Student: The target is a DUF5412 domain-containing protein, with this sequence: MPEGEFFKQAISPNKTYTINFYKINGGATTDFSIRGELLNNKTQEKKNIYWEYGTDHVKASWIDDHTVVINSHKLDVRKDTYDWRRE

The starting design is a 64-residue minibinder: MSRSEMLRELEGLAYRLFYERGYKRLYRHVLKRIRRAVAVAEPNEANFREFAGDLRRLAAIPAN

Structure prediction before any mutation:
Amino acid sequence: MPEGEFFKQAISPNKTYTINFYKINGGATTDFSIRGELLNNKTQEKKNIYWEYGTDHVKASWIDDHTVVINSHKLDVRKDTYDWRRE
Amino acid sequence: MSRSEMLRELEGLAYRLFYERGYKRLYRHVLKRIRRAVAVAEPNEANFREFAGDLRRLAAIPAN
């Protein structure tokens, strides 16, 4: 599994969650991809919640301790994910 | 390996890795990159393996 190169982090307002963003260089036949991994800081559980192809830039802004806007996609990190590949 | 063989094999691999798995938009974008890369590269086994490896790496990014 390609882990990617860490390049950005977004921590929720009350620090319950951290999202770590990884950039994957696609080489010659694919473009950059971004993977966003959620860490629950209380339980240490991790899961992937965000996948985007065709960009190496991320803008993440938390609305509250469980709701974040990533590149204009609004997610409740407890129940939502975004996968550009499924579009 | 000829250029046309290399292109055909990479397009077939991308079809299996992306289109057949339901990632049709990703498949269309990857096809464009494959065609660009194959057009300028020397058609040989080393370049084929590199290009196929890029496709497999993208396909290995996990789903939810």

Where do they meet?

Tutor: The binder's second and third helices contact a target loop running from Gly26 to Thr30. With the adjoining binder loops, they also cover the target's Trp51, Tyr53, Trp84 and Arg85. All structures and binding outcomes here are computed rather than measured.

Student: Take Tyr23Glu/Val30Tyr/Arg57Ser/Asn64Val. Binder Tyr23 rests on target Arg85 and Asn64 on target Trp51, while Val30 and Arg57 only graze the site. What is the predicted net effect on binding?

Tutor: A large net loss, with no reliable placement of the binder. Removing a ring at 23 or adding bulk at 30 could be responsible, but the effects cannot be separated. The starting design remains the template, meaning the best design so far, on which each variant is built.

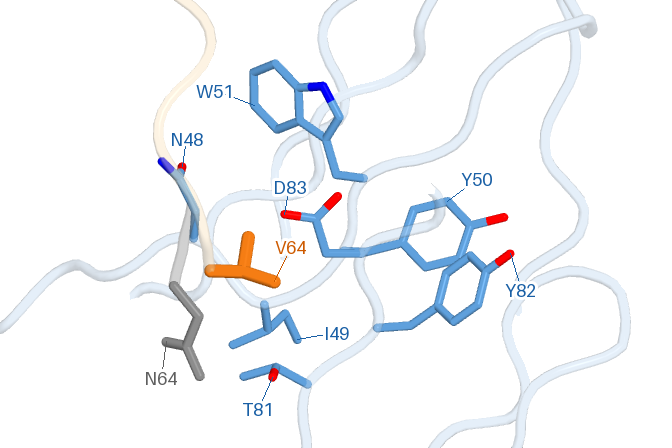
Asn64Val is shown with the old side chain gray, the new one orange, and target residues including Asn48, Trp51 and Thr81 blue. Here and below, any dashes link polar atoms that lie close in one sampled model; the text goes by what most predictions agree on, which may be fewer bonds.

Student: Binder Arg25 contacts target Trp84 and Glu87, Ala37 meets target Ala28, Leu55 meets target Thr29, and Arg57 is peripheral. After Arg25Leu/Ala37Leu/Leu55Pro/Arg57Lys, is the binder expected to bind more or less avidly?

Tutor: Far less avidly, the prediction suggests, and no convincing complex emerges. Proline may disrupt the third helix, and leucine cannot reproduce Arg25's hydrogen bond to the backbone of target Trp84.

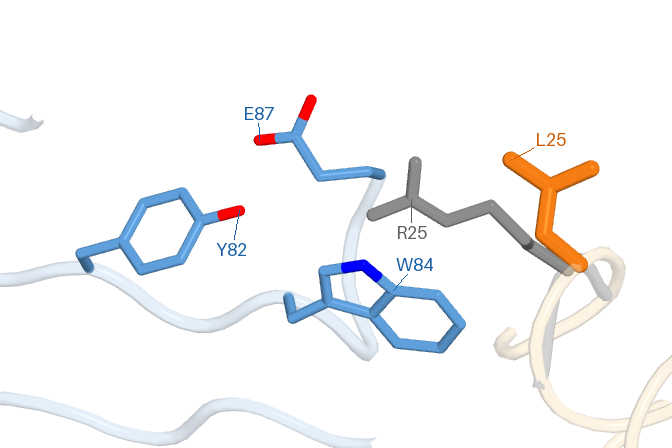
Arg25Leu is overlaid on the template's pose beside target Tyr82, Trp84 and Glu87.

Student: Binder Ile34 and Leu55 both lie against target Thr29, whereas Ala60 and Ala63 make only glancing contact. Could Ile34Trp/Leu55Thr/Ala60Val/Ala63Tyr give a tighter modelled hold?

Tutor: No, a much looser hold is predicted, and the binder's position is uncertain. Tryptophan may crowd target Thr29, while threonine offers it less nonpolar surface and suits a helix poorly.

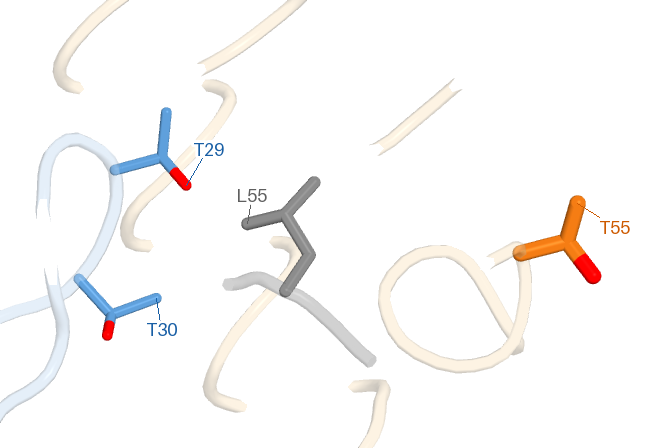
Leu55Thr is overlaid on the template's pose near target Thr29 and Thr30.

Student: Asn64Gln lengthens the binder's terminal residue, which leans on target Trp51. Is this variant predicted to outperform the template?

Tutor: No, computed performance is on par. Gln64 leaves that ring and just brushes target Asn48, Thr81, Asp83 and Arg86, suggesting that the original contact contributes little. The template keeps Asn64.

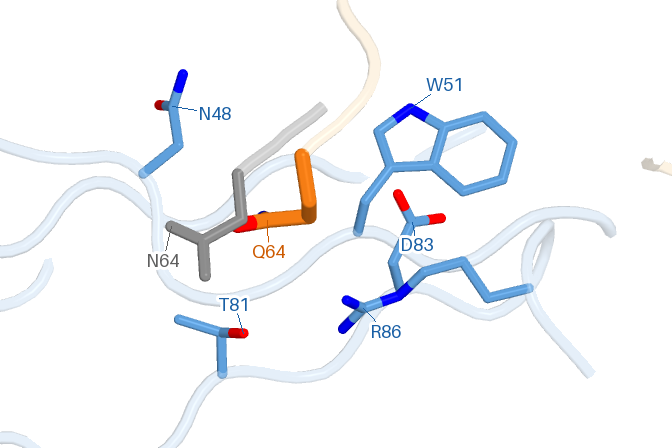
Asn64Gln appears with target Asn48, Trp51, Thr81, Asp83 and Arg86.

Student: Consider Ser4Ala/Tyr23Asp/Phe51Tyr/Asp54Glu. Binder Ser4 has no steady partner, Tyr23 rests on target Arg85, and Phe51 and Asp54 engage the target loop around Ala28 and Thr29. Predict the consequence for target engagement.

Tutor: Probably stronger engagement, by the computation, so this becomes the template. Asp23 forms a salt bridge with target Arg86. Glu54 keeps the hydrogen bonds to the backbone of target Ala28 and Thr29 and adds one to the Thr29 side chain. Tyr51 stays against that loop without its former backbone hydrogen bond, binder Leu55 eases away, and Ala4 remains outside the interface. The new polar contacts plausibly help, though no replacement is isolated.

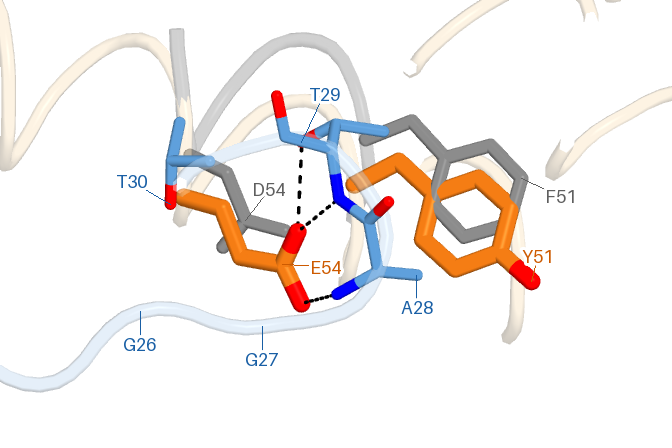
Asp54Glu and Phe51Tyr are shown along target Gly26 to Thr30.

Student: Besides that Asp23 salt bridge, binder Arg25 holds target Trp84, and Leu26 nestles among target Tyr53, Trp84 and Arg85. Binder Ala60 has no steady contact. What net effect is predicted for Asp23Ala/Arg25Asn/Leu26Glu/Ala60Ser?

Tutor: A large net loss. Ala23 touches target Arg85 but forfeits the salt bridge, Asn25 only skims target Glu87, and Glu26 no longer reaches target Tyr53. Ser60 finds no partner, and binder His29 loses target Trp84. A new hydrogen bond from binder Asn64 to target Asn48 apparently cannot offset the poorer coverage of the aromatic patch.

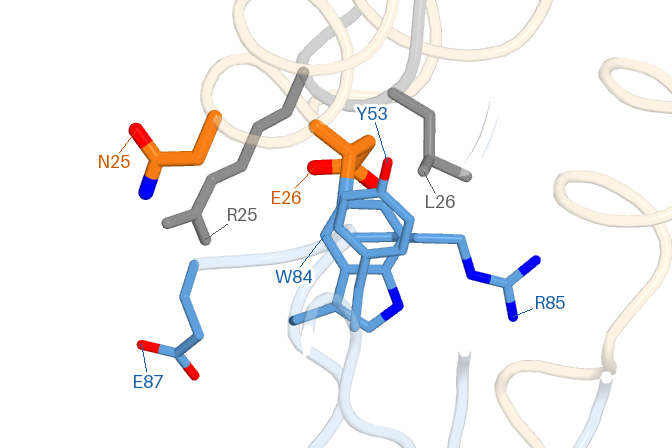
Leu26Glu and Arg25Asn appear with target Tyr53, Trp84, Arg85 and Glu87.

Student: Binder Arg33 hydrogen-bonds to the backbone of target Gly27 and Thr30, and Leu55 grazes that loop. Leu58 contacts target Thr30 and Tyr53, and Asn64 target Trp51 and Thr81. After Arg33Tyr/Leu55Gln/Leu58Gln/Asn64Thr, is modelled binding more or less avid?

Tutor: Much less avid, it seems, with no dependable pose to inspect. Losing arginine's hydrogen bonds and making two helix leucines polar could each be costly.

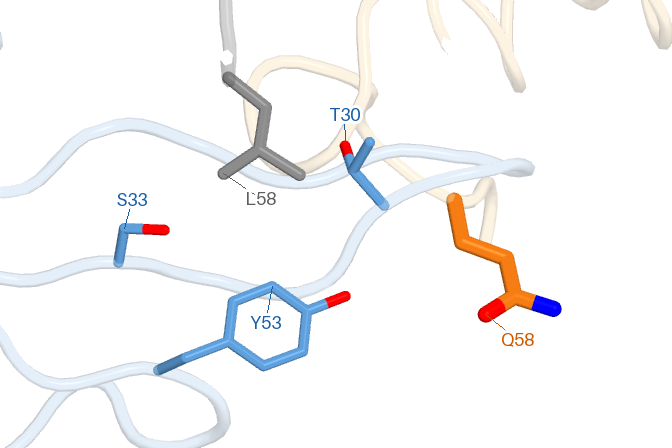
Leu58Gln is overlaid on the template's pose near target Thr30, Ser33 and Tyr53.

Student: Binder Leu55 scarcely reaches target Thr29 and Thr30. Could Leu55Tyr alone tighten the predicted hold?

Tutor: No, the predicted hold is far looser, and the binder cannot be placed with confidence. A bulky ring probably does not fit between the binder's helices and the target loop.

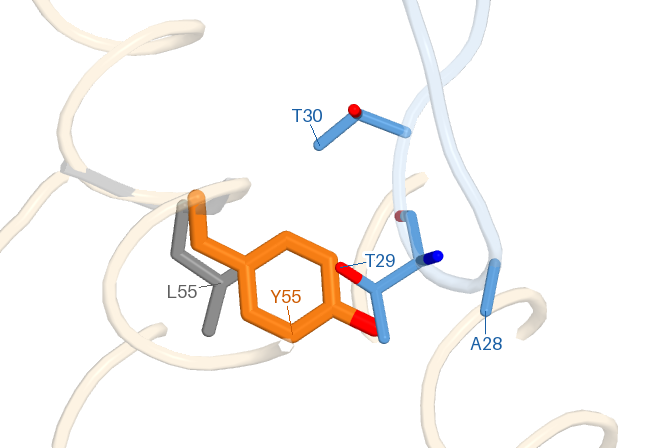
Leu55Tyr is overlaid on the template's pose beside target Ala28, Thr29 and Thr30.

Student: Leu26Asp changes the binder residue lying against target Tyr53, Trp84 and Arg85. Is it expected to outperform the template?

Tutor: No, it is predicted to underperform by a wide margin, with no trustworthy complex. Despite the nearby arginine, this patch seems to need a nonpolar partner. A short carboxylate covers aromatic rings poorly and is costly to remove from water.

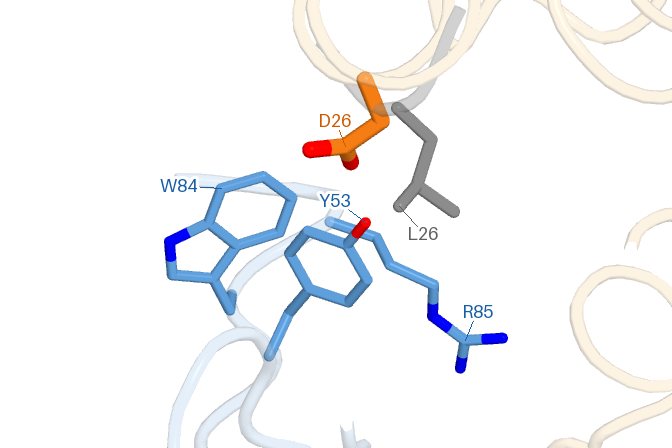
Leu26Asp is overlaid on the template's pose among target Tyr53, Trp84 and Arg85.

Student: Binder Ala4 and Arg21 have no steady target contact, Leu55 skims target Thr29 and Thr30, and Asn64 meets target Trp51 and Thr81. Predict the consequence of Ala4Glu/Arg21Asn/Leu55Ile/Asn64Gln for engagement.

Tutor: Stronger engagement is predicted, and all four replacements enter the template. Ile55 settles against target Thr29 and Gln64 against target Thr81, while Glu4 and Asn21 stay off the interface. Binder Arg33 also gains a salt bridge with target Asp31. A better fit around the loop may explain the gain, but the credit belongs to the group.

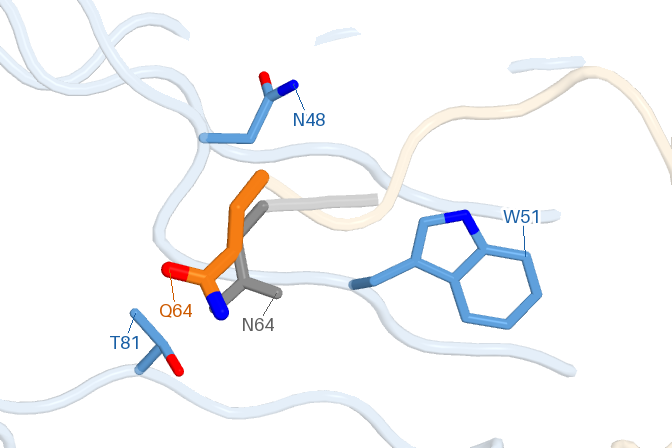
Asn64Gln is shown with target Asn48, Trp51 and Thr81.

Student: Asp23Phe replaces the binder's salt-bridge partner for target Arg86. What is the computed net effect?

Tutor: A large net gain in predicted binding, making this the template. Phe23 lies against target Arg85 and Arg86, and the backbones of binder Arg25 and Leu26 now hydrogen-bond to that of target Arg85. Binder Arg33 adds a bond to the backbone of target Ala28. In exchange, Arg25 loses its bond to target Trp84, and binder Ile61 lets go of target Trp51 and Arg85. Arginines offer broad surfaces to an aromatic ring, which may seat this binder loop better than the salt bridge does.

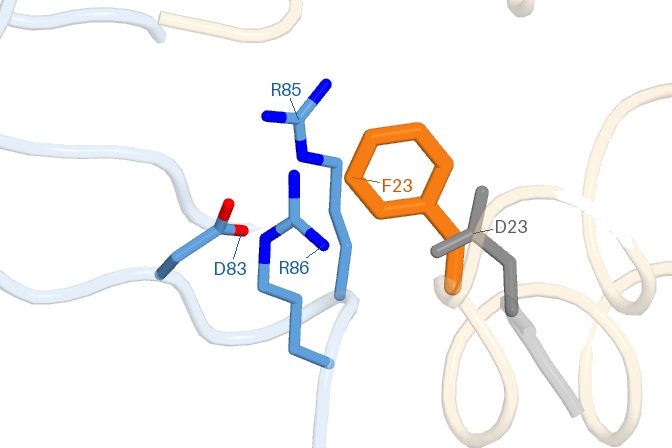
Asp23Phe appears beside target Asp83, Arg85 and Arg86.

Student: The backbone of binder Ala63 hydrogen-bonds to target Arg85. After Ala63Leu, is binding expected to be more or less avid?

Tutor: Far less avid, according to the prediction. Leu63 loses that bond and merely brushes target Trp51 and Arg85, and binder Arg33 loses its bond to target Ala28. The larger side chain may keep the tail's backbone from approaching closely.

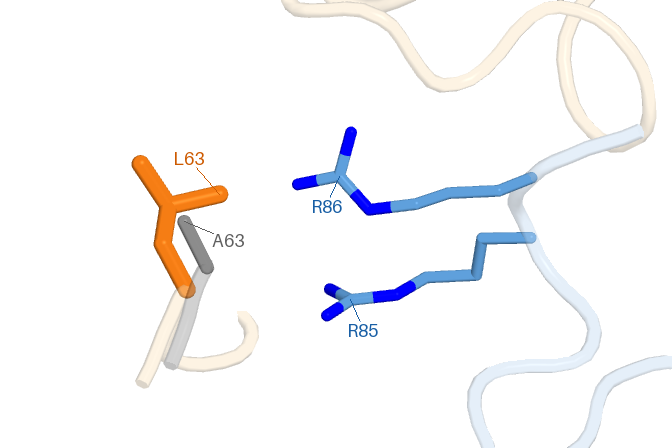
Ala63Leu is shown near target Arg85 and Arg86.

Student: Binder Ala60 makes faint contact with target Pro2. Could Ala60Phe give a tighter modelled hold?

Tutor: No, a much looser one. Phe60 finds no steady partner, and hydrogen bonds disappear between binder Pro62 and target Arg85 and between binder Arg33 and target Ala28. The ring may displace the tail while offering nothing in return.

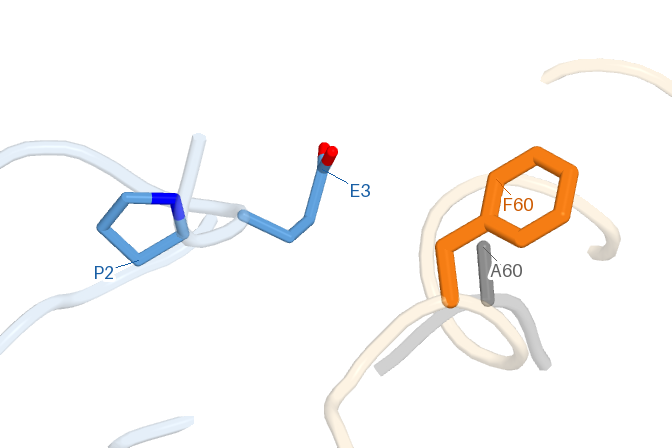
Ala60Phe appears with target Pro2 and Glu3.

Student: Binder Phe23 and Ala63 both engage target Arg85, Tyr51 covers target Ala28 and Thr29, and Leu58 meets target Thr30 and Tyr53. Is Phe23Asp/Tyr51Phe/Leu58Pro/Ala63Leu predicted to outperform the template?

Tutor: No, it underperforms badly in the prediction, and its placement is unresolved. It undoes the favorable Phe23, repeats the unfavorable Leu63 and puts proline in a helix, so several causes are likely.

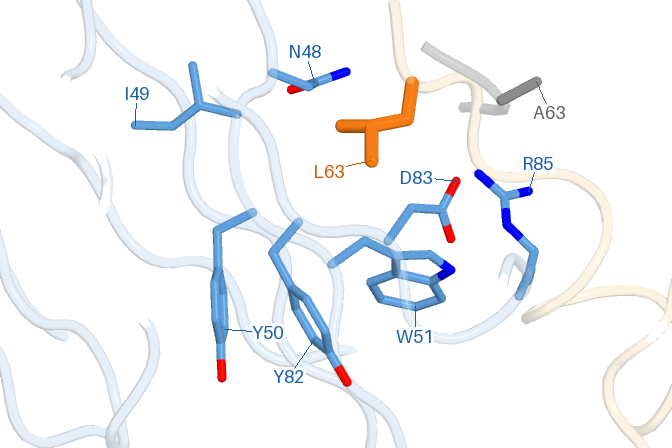
Ala63Leu is shown with target residues including Trp51, Asp83 and Arg85.

Student: Binder Tyr51 and Glu54 hold target Ala28 and Thr29, Ile55 now only grazes that loop, and Ala63 bonds to target Arg85. Predict the consequence of Tyr51Phe/Glu54Asp/Ile55Leu/Ala63Leu.

Tutor: Much weaker engagement is expected. Phe51, Asp54 and Leu55 all contact the loop, but Asp54 lacks the bond to the side chain of target Thr29. Binder Leu63, Arg25 and Leu26 lose their backbone bonds to target Arg85, although Ile61 regains one. Ala63Leu is damaging alone, so this says little about the other replacements.

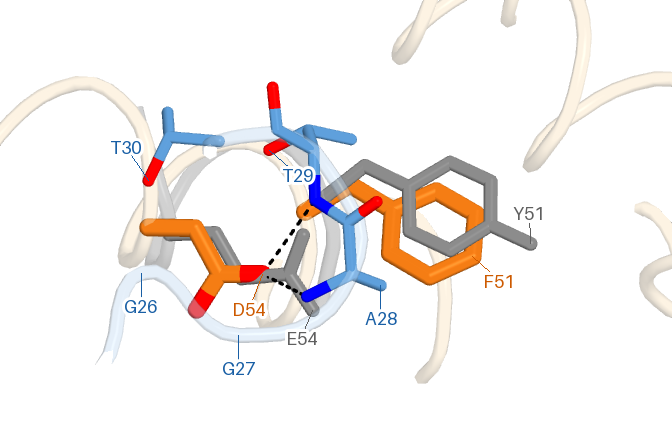
Glu54Asp and Tyr51Phe appear along target Gly26 to Thr30.

Student: Binder Ile34 sits against target Thr29. What net effect is predicted for Ile34Leu?

Tutor: Essentially none. Leu34 makes the same contact, suggesting that either aliphatic shape fits. The template keeps Ile34.

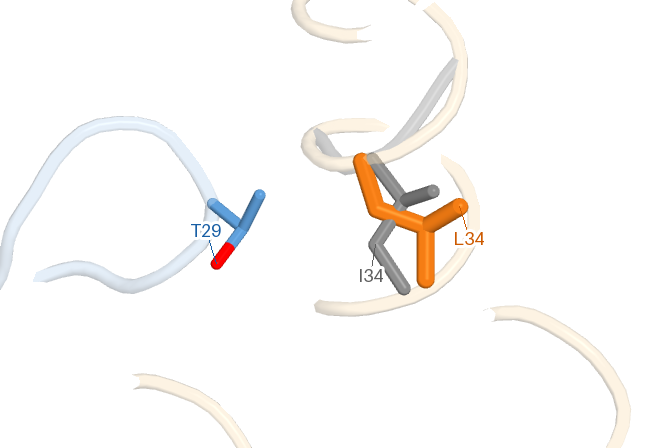
Ile34Leu is shown next to target Thr29.

Student: Binder His29 lies against target Tyr53 and Trp84, while Ile34, Tyr51 and Glu54 surround target Thr29. After His29Arg/Ile34Arg/Tyr51Ser/Glu54Asp, is predicted binding more or less avid?

Tutor: Far less avid, it seems. Both arginines preserve their predecessors' contacts, and Ser51 and Asp54 hydrogen-bond to target Thr29. However, Ser51 leaves target Ala28, binder Arg25 loses its bond to target Arg85, and binder Arg33 its bond to target Gly27. A charge at 34 or the missing ring at 51 may disturb packing, but so much contact survives that the size of the loss is not well explained.

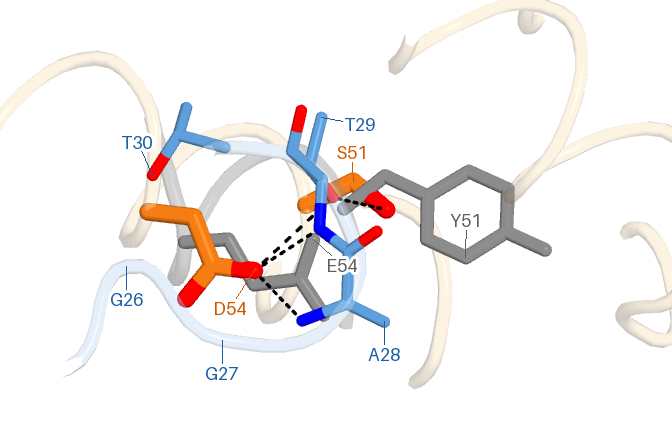
Glu54Asp and Tyr51Ser are shown along target Gly26 to Thr30.

Student: Which design comes out best overall?

Tutor: The template established by Asp23Phe, which is predicted to bind far better than the start and has a confidently modelled interface. It carries Ser4Glu/Arg21Asn/Tyr23Phe/Phe51Tyr/Asp54Glu/Leu55Ile/Asn64Gln: MSREEMLRELEGLAYRLFYENGFKRLYRHVLKRIRRAVAVAEPNEANFREYAGEIRRLAAIPAQ

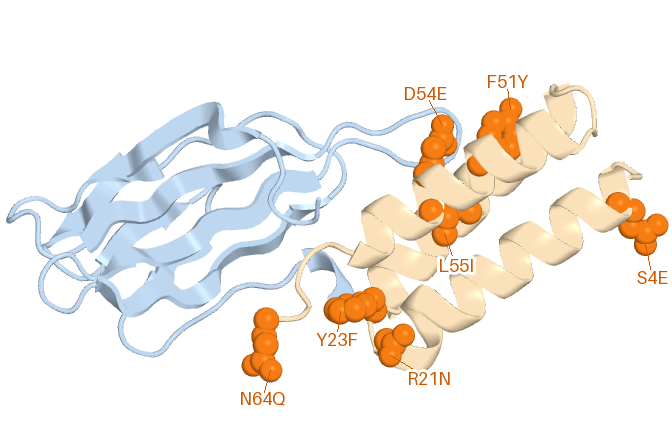
The whole final complex shows the target in pale blue and the binder in pale orange, with side chains that differ from the start as orange spheres.

Student: So what does this target want from a binder?

Tutor: Around the target's Tyr53 and Trp84 to Arg86, the predictions favor nonpolar cover combined with backbone hydrogen bonds. The clearest evidence is for phenylalanine at binder position 23 and leucine at 26. Binder Arg25, His29 and Leu58 complete that surface, though none is varied alone.

At the target's Gly27 to Asp31 loop, they favor hydrogen-bonding partners, binder Arg33 and Glu54, flanked by a ring at 51, isoleucine or leucine at 34, and a similar aliphatic residue at 55. Much of that rests on grouped replacements. Near the binder's tail, they favor small residues at 60 and 63, probably so the backbone can reach target Arg85, while 64 accepts either asparagine or glutamine.

They disfavor an acidic residue at binder position 26, added bulk at 55, 60 or 63, and probably proline within the third helix. A position that hardly touches the target does not necessarily have room for a larger side chain.